Mutations in a nanobody designed against 7,8-dihydroneopterin aldolase

The nanobody covers a surface of 7,8-dihydroneopterin aldolase, from the FCB group of bacteria, where helices lie beside beta strands. Both parts of this surface mix aromatic and aliphatic side chains with polar and charged ones. All structures and outcomes here are computed predictions, not measurements, and real binding may differ.

Target sequence: MKSYILLENLTFYANHGVFQQETIVGNLYTVNLKLEIDLEKPSRTDNLEDTVSYAEIYEQVKKEMMIPSKLLEHVAGRIIRNLKSNFPLVETVEIKVSKRNPPMGGQLDCASVVLIG

Starting nanobody sequence: QLQLVETGGGLVKPGGSLRLSCVVSGFSDGVIADAWVRQAPGKELEWVSDIEYQFGVIYYADSVKGRFTISTDNAKNTLYLQMSSLKPEDTAVYYCARIVLENGEPNIYWGQGTQVTVSS

Backbone model:
């Protein structure tokens, strides 16, 4: 059985980037996660210990999002490392971090990075 | 239309306490989170605390953990920040903010801010 947990549209206000406007004003960011985890056992046992807590995952993502980084790739990498360290049941993390309307003008709705690890 | 109004700021001595209130009026659908954010003179915005409603997760900045408590009173549509053991470093304009999902996109609405001054 291949199984995944999806956390969609986790929204944060944060101060990532290198431009002064980004670091002072901040921006809204959206995180989407696809976590590869074997869900066969909890699908039969209904035991909370056999899976991962969505609220605990959100809390760790929020911790990392609240630490400023110059690059979206850097914060996304921190999140992957954090989640794999704190949730050993998670085999692979696919993360998409999206930044709304970057300060380079209004010609781009969002910029996103996707990491898998 | 959506309006946030902060009250409760003022001058307080180090070690003192204040409770900030943020009354939210107007229509709010798709509320993701309510937050307190502060800005000291010449400094960047600091996200102090928030309540996220999808999973019920509360955040506190390390600088305020154990001293500040965020809460809500849904009947009064009011967000609170109870501040205790106040330090001169807590001097800032404090803003409340509401993050809402509008047409699939997150937007943030700000109050006008209330001044907190911690000084001898």
């Amino acid at each position: 059985m291949k199984s995944y947990i999806l956390l969609e549209n986790l929204t944060f206000y944060a101060n990532h980037g290198v431009f002064q406007q980004e670091t002072i004003v901040g921006n809204l960011y959206t995180v989407n996660l696809k976590l590869e985890i074997d869900l066969e056992k909890p699908s039969r046992t209904d035991n909370l210990e056999d899976t991962v807590s969505y609220a605990e995952i959100y809390e760790q993502v929020k911790k990392e999002m609240m630490i400023p980084s110059k690059l979206l790739e850097h914060v996304a990498g921190r999140i992957i490392r954090n989640l794999k360290s704190n949730f050993p049941l998670v085999e692979t993390v696919e993360i998409k971090v999206s930044k709304r309307n970057p300060p380079m003008g209004g010609q781009l709705d969002c910029a996103s990075v996707v990491l898998i690890g | 239309q959506l309006q946030l109004v902060e009250t409760g700021g003022g001058l307080v001595k180090p070690g003192g306490s204040l409770r900030l209130s943020c009354v939210v009026s107007g229509f709010s659908d798709g509320v993701i989170a309510d937050a307190w954010v502060r800005q000291a003179p010449g400094k960047e915005l600091e996200w102090v605390s928030d309540i996220e409603y999808q999973f019920g997760v509360i955040y506190y900045a390390d600088s305020v953990k154990g001293r500040f408590t965020i809460s809500t009173d849904n009947a009064k549509n009011t967000l609170y920040l109870q501040m205790s053991s106040l330090k001169p470093e807590d001097t800032a304009v404090y803003y409340c903010a509401r993050i809402v999902l509008e047409n699939g996109e997150p937007n943030i609405y700000w109050g006008q801010g209330t001044q907190v001054t911690v000084s001898s």

In the starting design, the binder's CDR2 loop lies against the target's helical stretch from Tyr54 to Met66. CDR3 meets target strand residues Thr11, Tyr13, Leu28 and Arg100, while CDR1 and the framework add further contacts. Residues are numbered sequentially along each chain, not by an antibody scheme. Every mutation is in the binder, and each mutant is compared with the current lead, initially the starting design.

(1) Ile99 to Thr and Glu105 to Gln alter two CDR3 residues, the first just grazing target Thr11 and Leu28 and the second target Arg100. Predicted affinity falls. The mutant has no reliable placement on the target, so its contacts cannot be read, and neither mutation can be singled out.

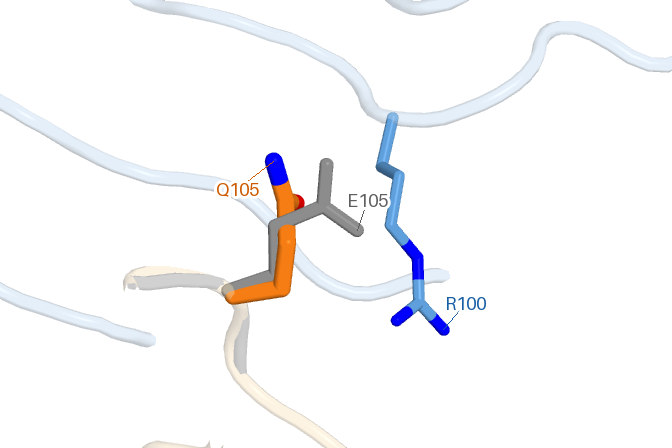
Glu105 to Gln is overlaid on the earlier design's pose near target Arg100, with the old side chain gray, the new one orange and the target residue blue. Throughout, dashed lines are the polar contacts of just the one model drawn; the discussion ignores those that don't recur across predictions.

(2) Val57 to Asp is paired with Asn107 to Trp. The CDR2 valine rests against target Ala55, Tyr58 and Glu59, and the CDR3 asparagine hydrogen-bonds to target Arg100. This mutant is expected to be a much weaker binder, and no dependable complex emerges. Repulsion between the aspartate and Glu59 could contribute, as could putting a bulky ring in place of a small hydrogen-bonding group.

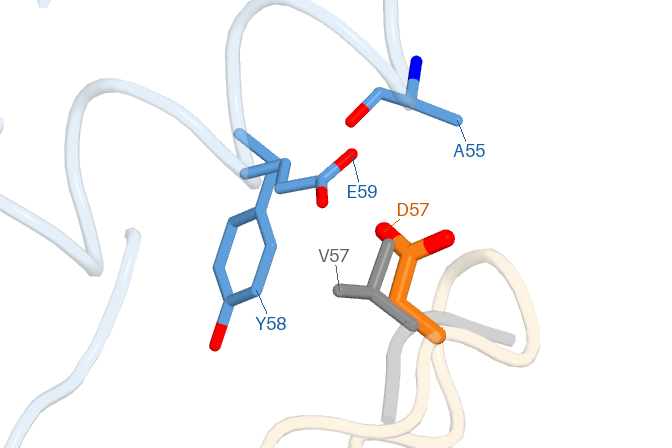
Val57 to Asp is overlaid on the earlier pose beside target Ala55, Tyr58 and Glu59.

(3) Ile108 to Asn replaces a CDR3 side chain that sits against target Tyr13 and Leu28. The mutation is predicted to diminish binding. The resulting pose is uncertain, but a polar amide is probably a poor substitute for hydrocarbon on this hydrophobic patch.

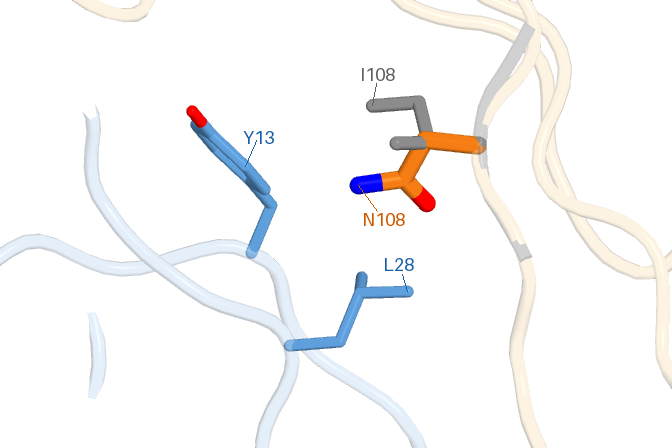
Ile108 to Asn is superimposed on the earlier pose with target Tyr13 and Leu28.

(4) Tyr59 to Trp changes the CDR2 ring lying against target Lys62 and Met66. Predicted affinity rises, and the mutant becomes the current lead. Tryptophan keeps both partners, and its broader ring may cover the methionine and the lysine's hydrocarbon stem more fully. Elsewhere, binder Leu45 gains a backbone-to-backbone hydrogen bond with target Ile24, binder Ile99 settles against target Leu28, and binder Glu105 forms a salt bridge with target Arg100. Binder Phe55, Val57 and Pro106 lose their respective contacts with target Leu7, Ala55 and Thr11, so the benefit may partly reflect a shift in the overall fit.

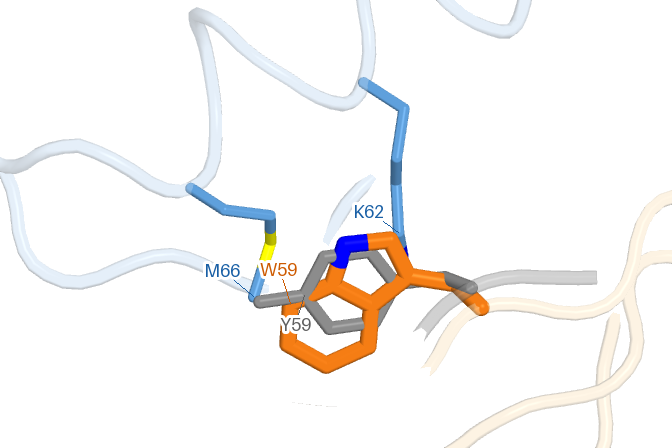
Tyr59 to Trp is shown with target Lys62 and Met66.

(5) Glu52 to Asp and Phe55 to Tyr both affect CDR2 residues touching target Tyr58, with the phenylalanine also reaching target Leu10, Tyr54 and Ala55. The modelled interface deteriorates. Asp52 adds a hydrogen bond to Tyr58, Tyr55 trades Ala55 for target Leu7, and binder Val57 regains Ala55. However, binder Leu45 loses its hydrogen bond to target Ile24 and its contact with target Val25. A new hydrogen bond is thus no guarantee of improvement.

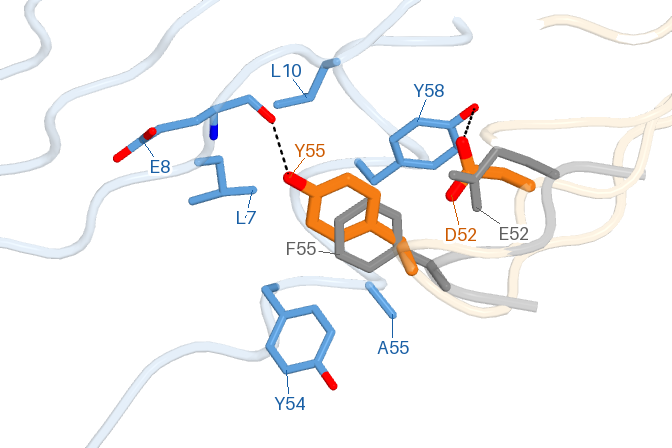
Glu52 to Asp and Phe55 to Tyr appear among target Leu7, Leu10, Tyr54, Ala55 and Tyr58.

(6) Pro106 to Gln accompanies Ile108 to Phe in CDR3. In the current lead, the proline contacts target Thr30 and Arg100, and the isoleucine target Tyr13 and Leu28. Predicted affinity decreases sharply, leaving no trustworthy pose. Removing proline may loosen the loop, and phenylalanine may fit the isoleucine's space poorly, but the two effects are not separated here.

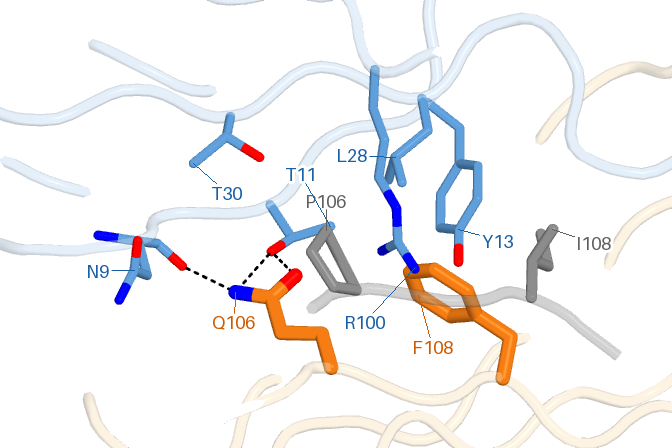
Pro106 to Gln and Ile108 to Phe are shown with target Tyr13, Leu28, Thr30 and Arg100.

(7) Asp50 to Glu lengthens the CDR2 side chain that forms a salt bridge with target Lys62. This is predicted to diminish binding greatly, and the binder's position becomes uncertain. Because the charge is unchanged, the likely requirement is geometric: one extra methylene may misplace the carboxylate or crowd its neighbours.

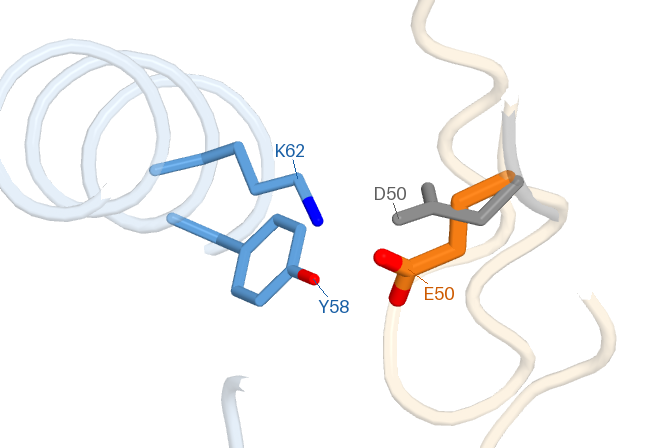
Asp50 to Glu is overlaid on the earlier pose near target Tyr58 and Lys62.

(8) Glu105 to Gln, now made alone, neutralizes a residue that is salt-bridged to target Arg100. Predicted affinity is essentially unchanged, and the current lead stays. Gln105 only brushes target Arg100 and Asp109, binder Pro106 picks up target Leu28, and binder Leu45 loses its hydrogen bond to target Ile24 and its contact with Val25. This salt bridge appears dispensable, which points toward Ile99 to Thr as the liability in mutant 1, although the background differs.

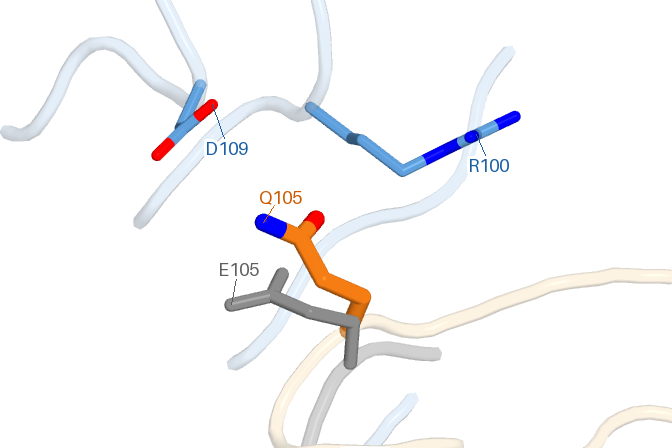
Glu105 to Gln is shown beside target Arg100 and Asp109.

(9) Ile99 to Phe enlarges a CDR3 side chain resting on target Leu28. A weaker binder is expected. The ring reaches target Phe12 and Tyr13 as well as Leu28, which gains contact with binder Pro106 but loses it with binder Ile108. The hydrogen bond between binder Leu45 and target Ile24 also disappears. The ring may make its new contacts by displacing a well-placed neighbour.

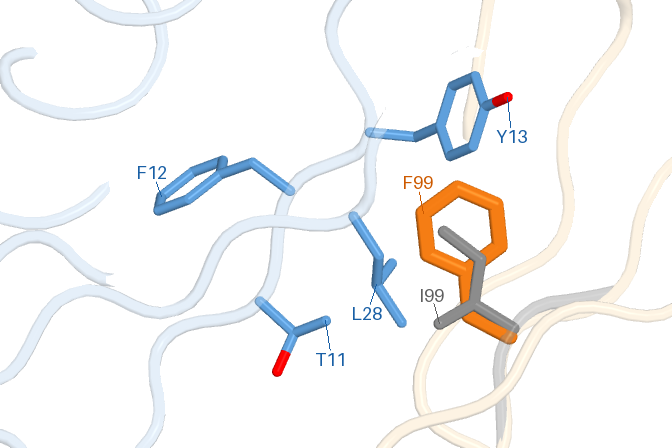
Ile99 to Phe appears with target Thr11, Phe12, Tyr13 and Leu28.

(10) Pro106 to Leu replaces the CDR3 ring touching target Thr30 and Arg100. Predicted affinity falls steeply, and no convincing bound arrangement is found. Hydrophobic character alone seems insufficient here, suggesting that proline's compact shape or its restraint of the backbone matters.

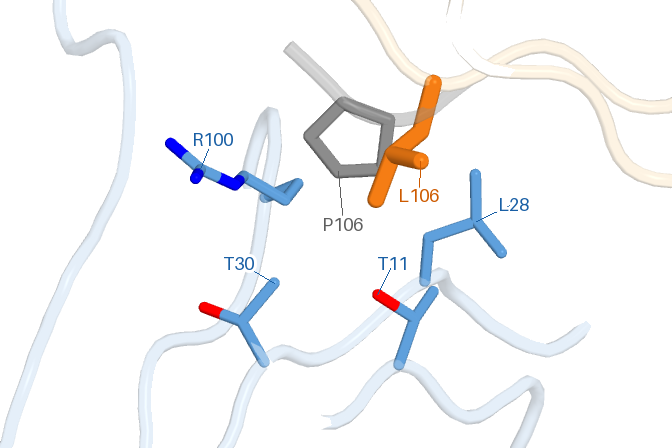
Pro106 to Leu is shown with target Thr11, Leu28, Thr30 and Arg100.

(11) Pro106 to Glu puts an acid at the same site, against target Thr30 and Arg100. Predicted affinity decreases. Glu106 contacts target Thr11 and forms a salt bridge with Arg100, while binder Glu105 loses its own. The new pairing may explain why glutamate costs less than leucine, yet it apparently cannot replace proline's shaping of the loop.

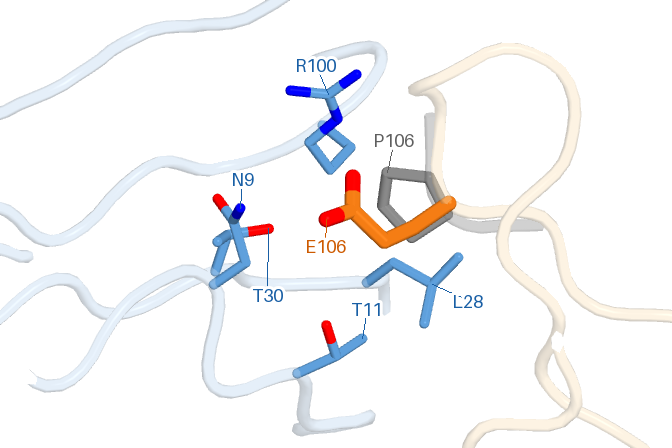
Pro106 to Glu is drawn among target Asn9, Thr11, Leu28, Thr30 and Arg100.

(12) Asp50 to Tyr exchanges the acidic partner of target Lys62 for an aromatic ring. The modelled interface deteriorates severely, to the point that no pose can be trusted. Tyrosine removes the charge and adds bulk, probably a double penalty at a site that does not accommodate even glutamate.

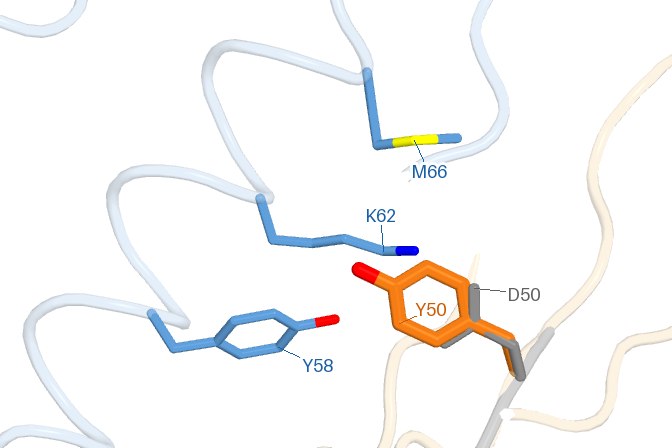
Asp50 to Tyr is superimposed on the earlier pose with target Tyr58, Lys62 and Met66.

(13) Leu101 to Arg changes a CDR3 residue that has no consistent contact with the target. The mutation is predicted to boost binding and joins Trp59 in the current lead. Arg101 lies against target Asn9, hydrogen-bonding to its backbone and to target Thr11. Arginine's reach and hydrogen-bond donors probably suit this polar stretch, to which a leucine side chain offers little.

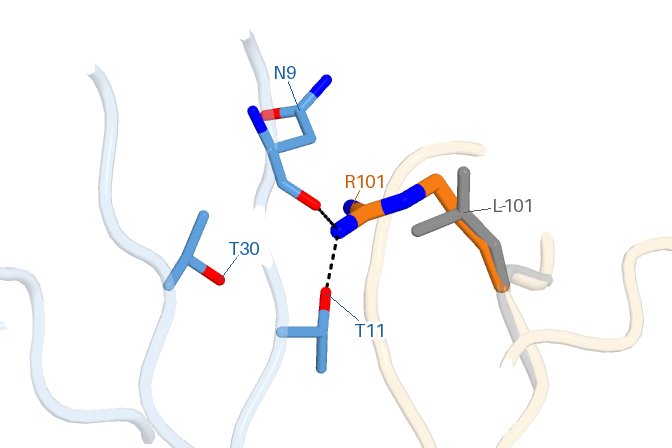
Leu101 to Arg is shown with target Asn9, Thr11 and Thr30.

(14) Glu52 to Trp is combined with Ile108 to Phe. The glutamate lies against target Tyr58, and the isoleucine against target Tyr13 and Leu28. The result is expected to be a far weaker binder, with no well-defined placement. Either ring could cause crowding. Phe108 also features in the large loss of mutant 6, which makes it suspect without isolating its effect.

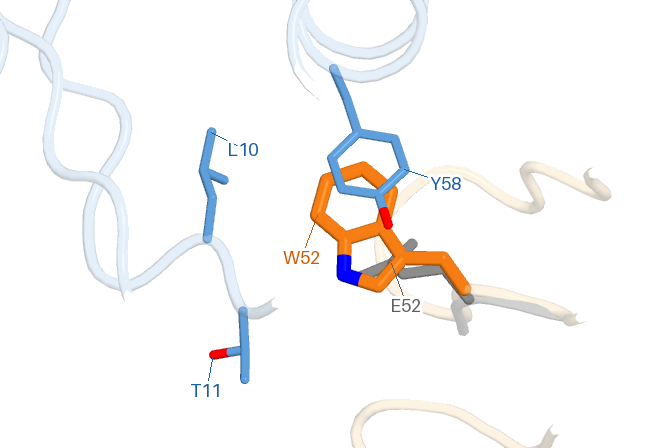
Glu52 to Trp is overlaid on the earlier pose near target Leu10, Thr11 and Tyr58.

(15) Ile32 to Val and Ala33 to Leu alter adjacent CDR1 residues; the isoleucine touches target Thr11, while the alanine has no regular partner. Predicted affinity increases, and both mutations enter the current lead. Val32 keeps Thr11, and Leu33 only skims target Thr11 and Lys62. Binder Arg101 gains a hydrogen bond to target Thr30, while binder Leu45 loses its bond to target Ile24. Redistributing bulk in CDR1 may help position CDR3, but neither mutation can be credited alone.

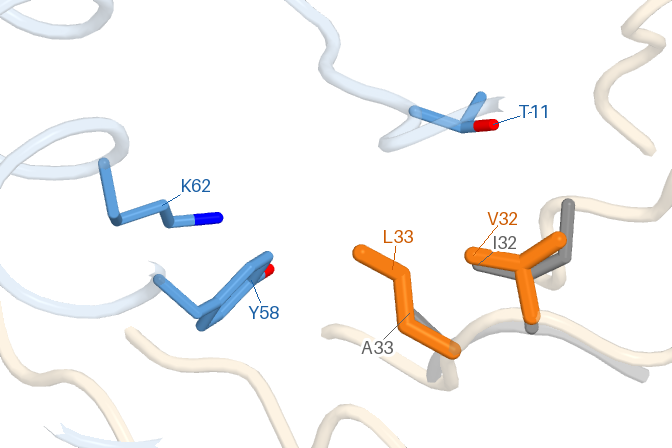
Ile32 to Val and Ala33 to Leu appear with target Thr11, Tyr58 and Lys62.

(16) Val32 to Thr and Ile99 to Val change residues that touch target Thr11 and Leu28, respectively. Together they are predicted to diminish binding. Both new side chains keep those partners, so the contacts do not explain the loss. Added polarity at one site or reduced hydrophobic volume at the other could be responsible.

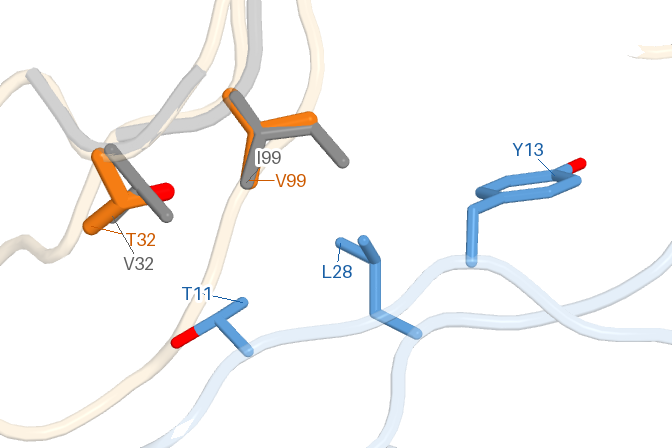
Val32 to Thr and Ile99 to Val are shown with target Thr11, Tyr13 and Leu28.

(17) Phe55 to Tyr, on its own, adds a hydroxyl to the ring nestled among target Leu10, Tyr54, Ala55 and Tyr58. Predicted affinity holds about level, and the current lead keeps phenylalanine. Tyrosine makes the same contacts, suggesting that the shared ring is what counts. This implicates Glu52 to Asp in mutant 5, though that pair is built on an earlier lead.

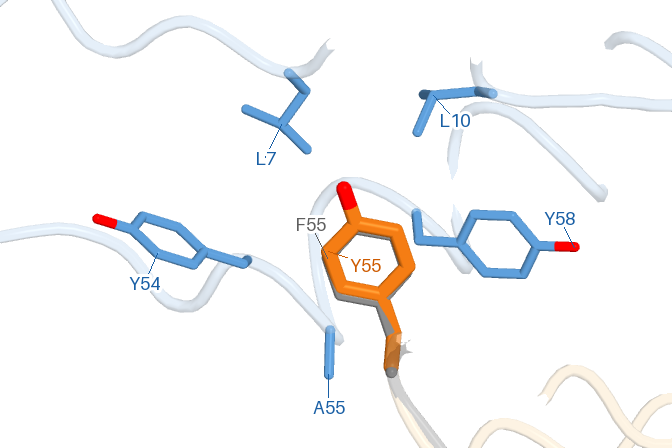
Phe55 to Tyr is drawn among target Leu7, Leu10, Tyr54, Ala55 and Tyr58.

(18) Asp50 to Leu and Ile108 to Asp replace the salt-bridge partner of target Lys62 and the side chain covering target Tyr13 and Leu28. Predicted affinity falls a long way, and the complex cannot be modelled with confidence. Leucine cannot pair with the lysine's charge, and aspartate brings a charge to a hydrophobic patch, so both plausibly contribute.

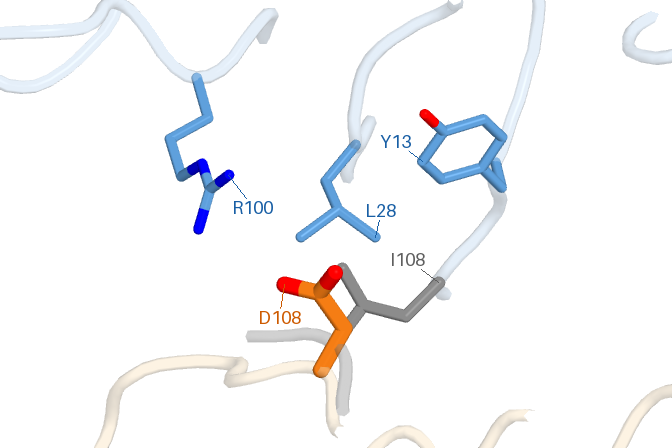
Ile108 to Asp is overlaid on the earlier pose with target Tyr13, Leu28 and Arg100.

The best design overall is mutant 15, which carries Ile32 to Val, Ala33 to Leu, Tyr59 to Trp and Leu101 to Arg. It is expected to be a much stronger binder than the starting design, and its interface is predicted with confidence.

Final nanobody sequence: QLQLVETGGGLVKPGGSLRLSCVVSGFSDGVVLDAWVRQAPGKELEWVSDIEYQFGVIWYADSVKGRFTISTDNAKNTLYLQMSSLKPEDTAVYYCARIVRENGEPNIYWGQGTQVTVSS

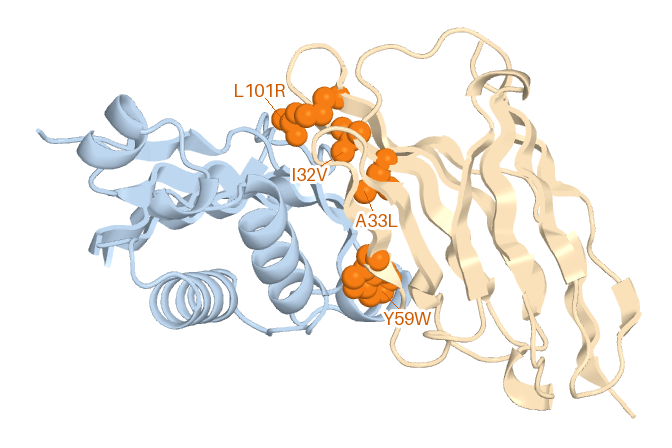
The whole final complex is shown with the target pale blue, the binder pale orange and the side chains that differ from the start as orange spheres.

Against the target's helical surface, the predictions favor a short acid accompanied by aromatic rings. Binder Asp50 pairs with target Lys62, and binder Trp59 does better than tyrosine over target Lys62 and Met66. Either phenylalanine or tyrosine serves at binder position 55, beside target Tyr54 and Tyr58. Binder Glu52 and Val57 also contact Tyr58 and seem worth retaining, although they are only changed in double mutants.

Along the strands, the predictions favor isoleucine at binder positions 99 and 108 for the patch formed by target Tyr13 and Leu28, proline at binder position 106, and arginine at 101 to reach target Asn9, Thr11 and Thr30. Binder Asn107 supplies a hydrogen bond to target Arg100, and binder Val32 and Leu33 are favored as a pair. Framework residues Glu44, Trp47 and Trp110 complete the interface but are untested.

The changes to avoid, by these predictions, are lengthening or replacing binder Asp50, removing Pro106, making position 108 polar and putting an aromatic ring at 99 or possibly 108. Salt bridges need to be judged individually, since the binder's Asp50 tolerates none of the replacements tried, whereas its Glu105 can lose its charge with little predicted effect.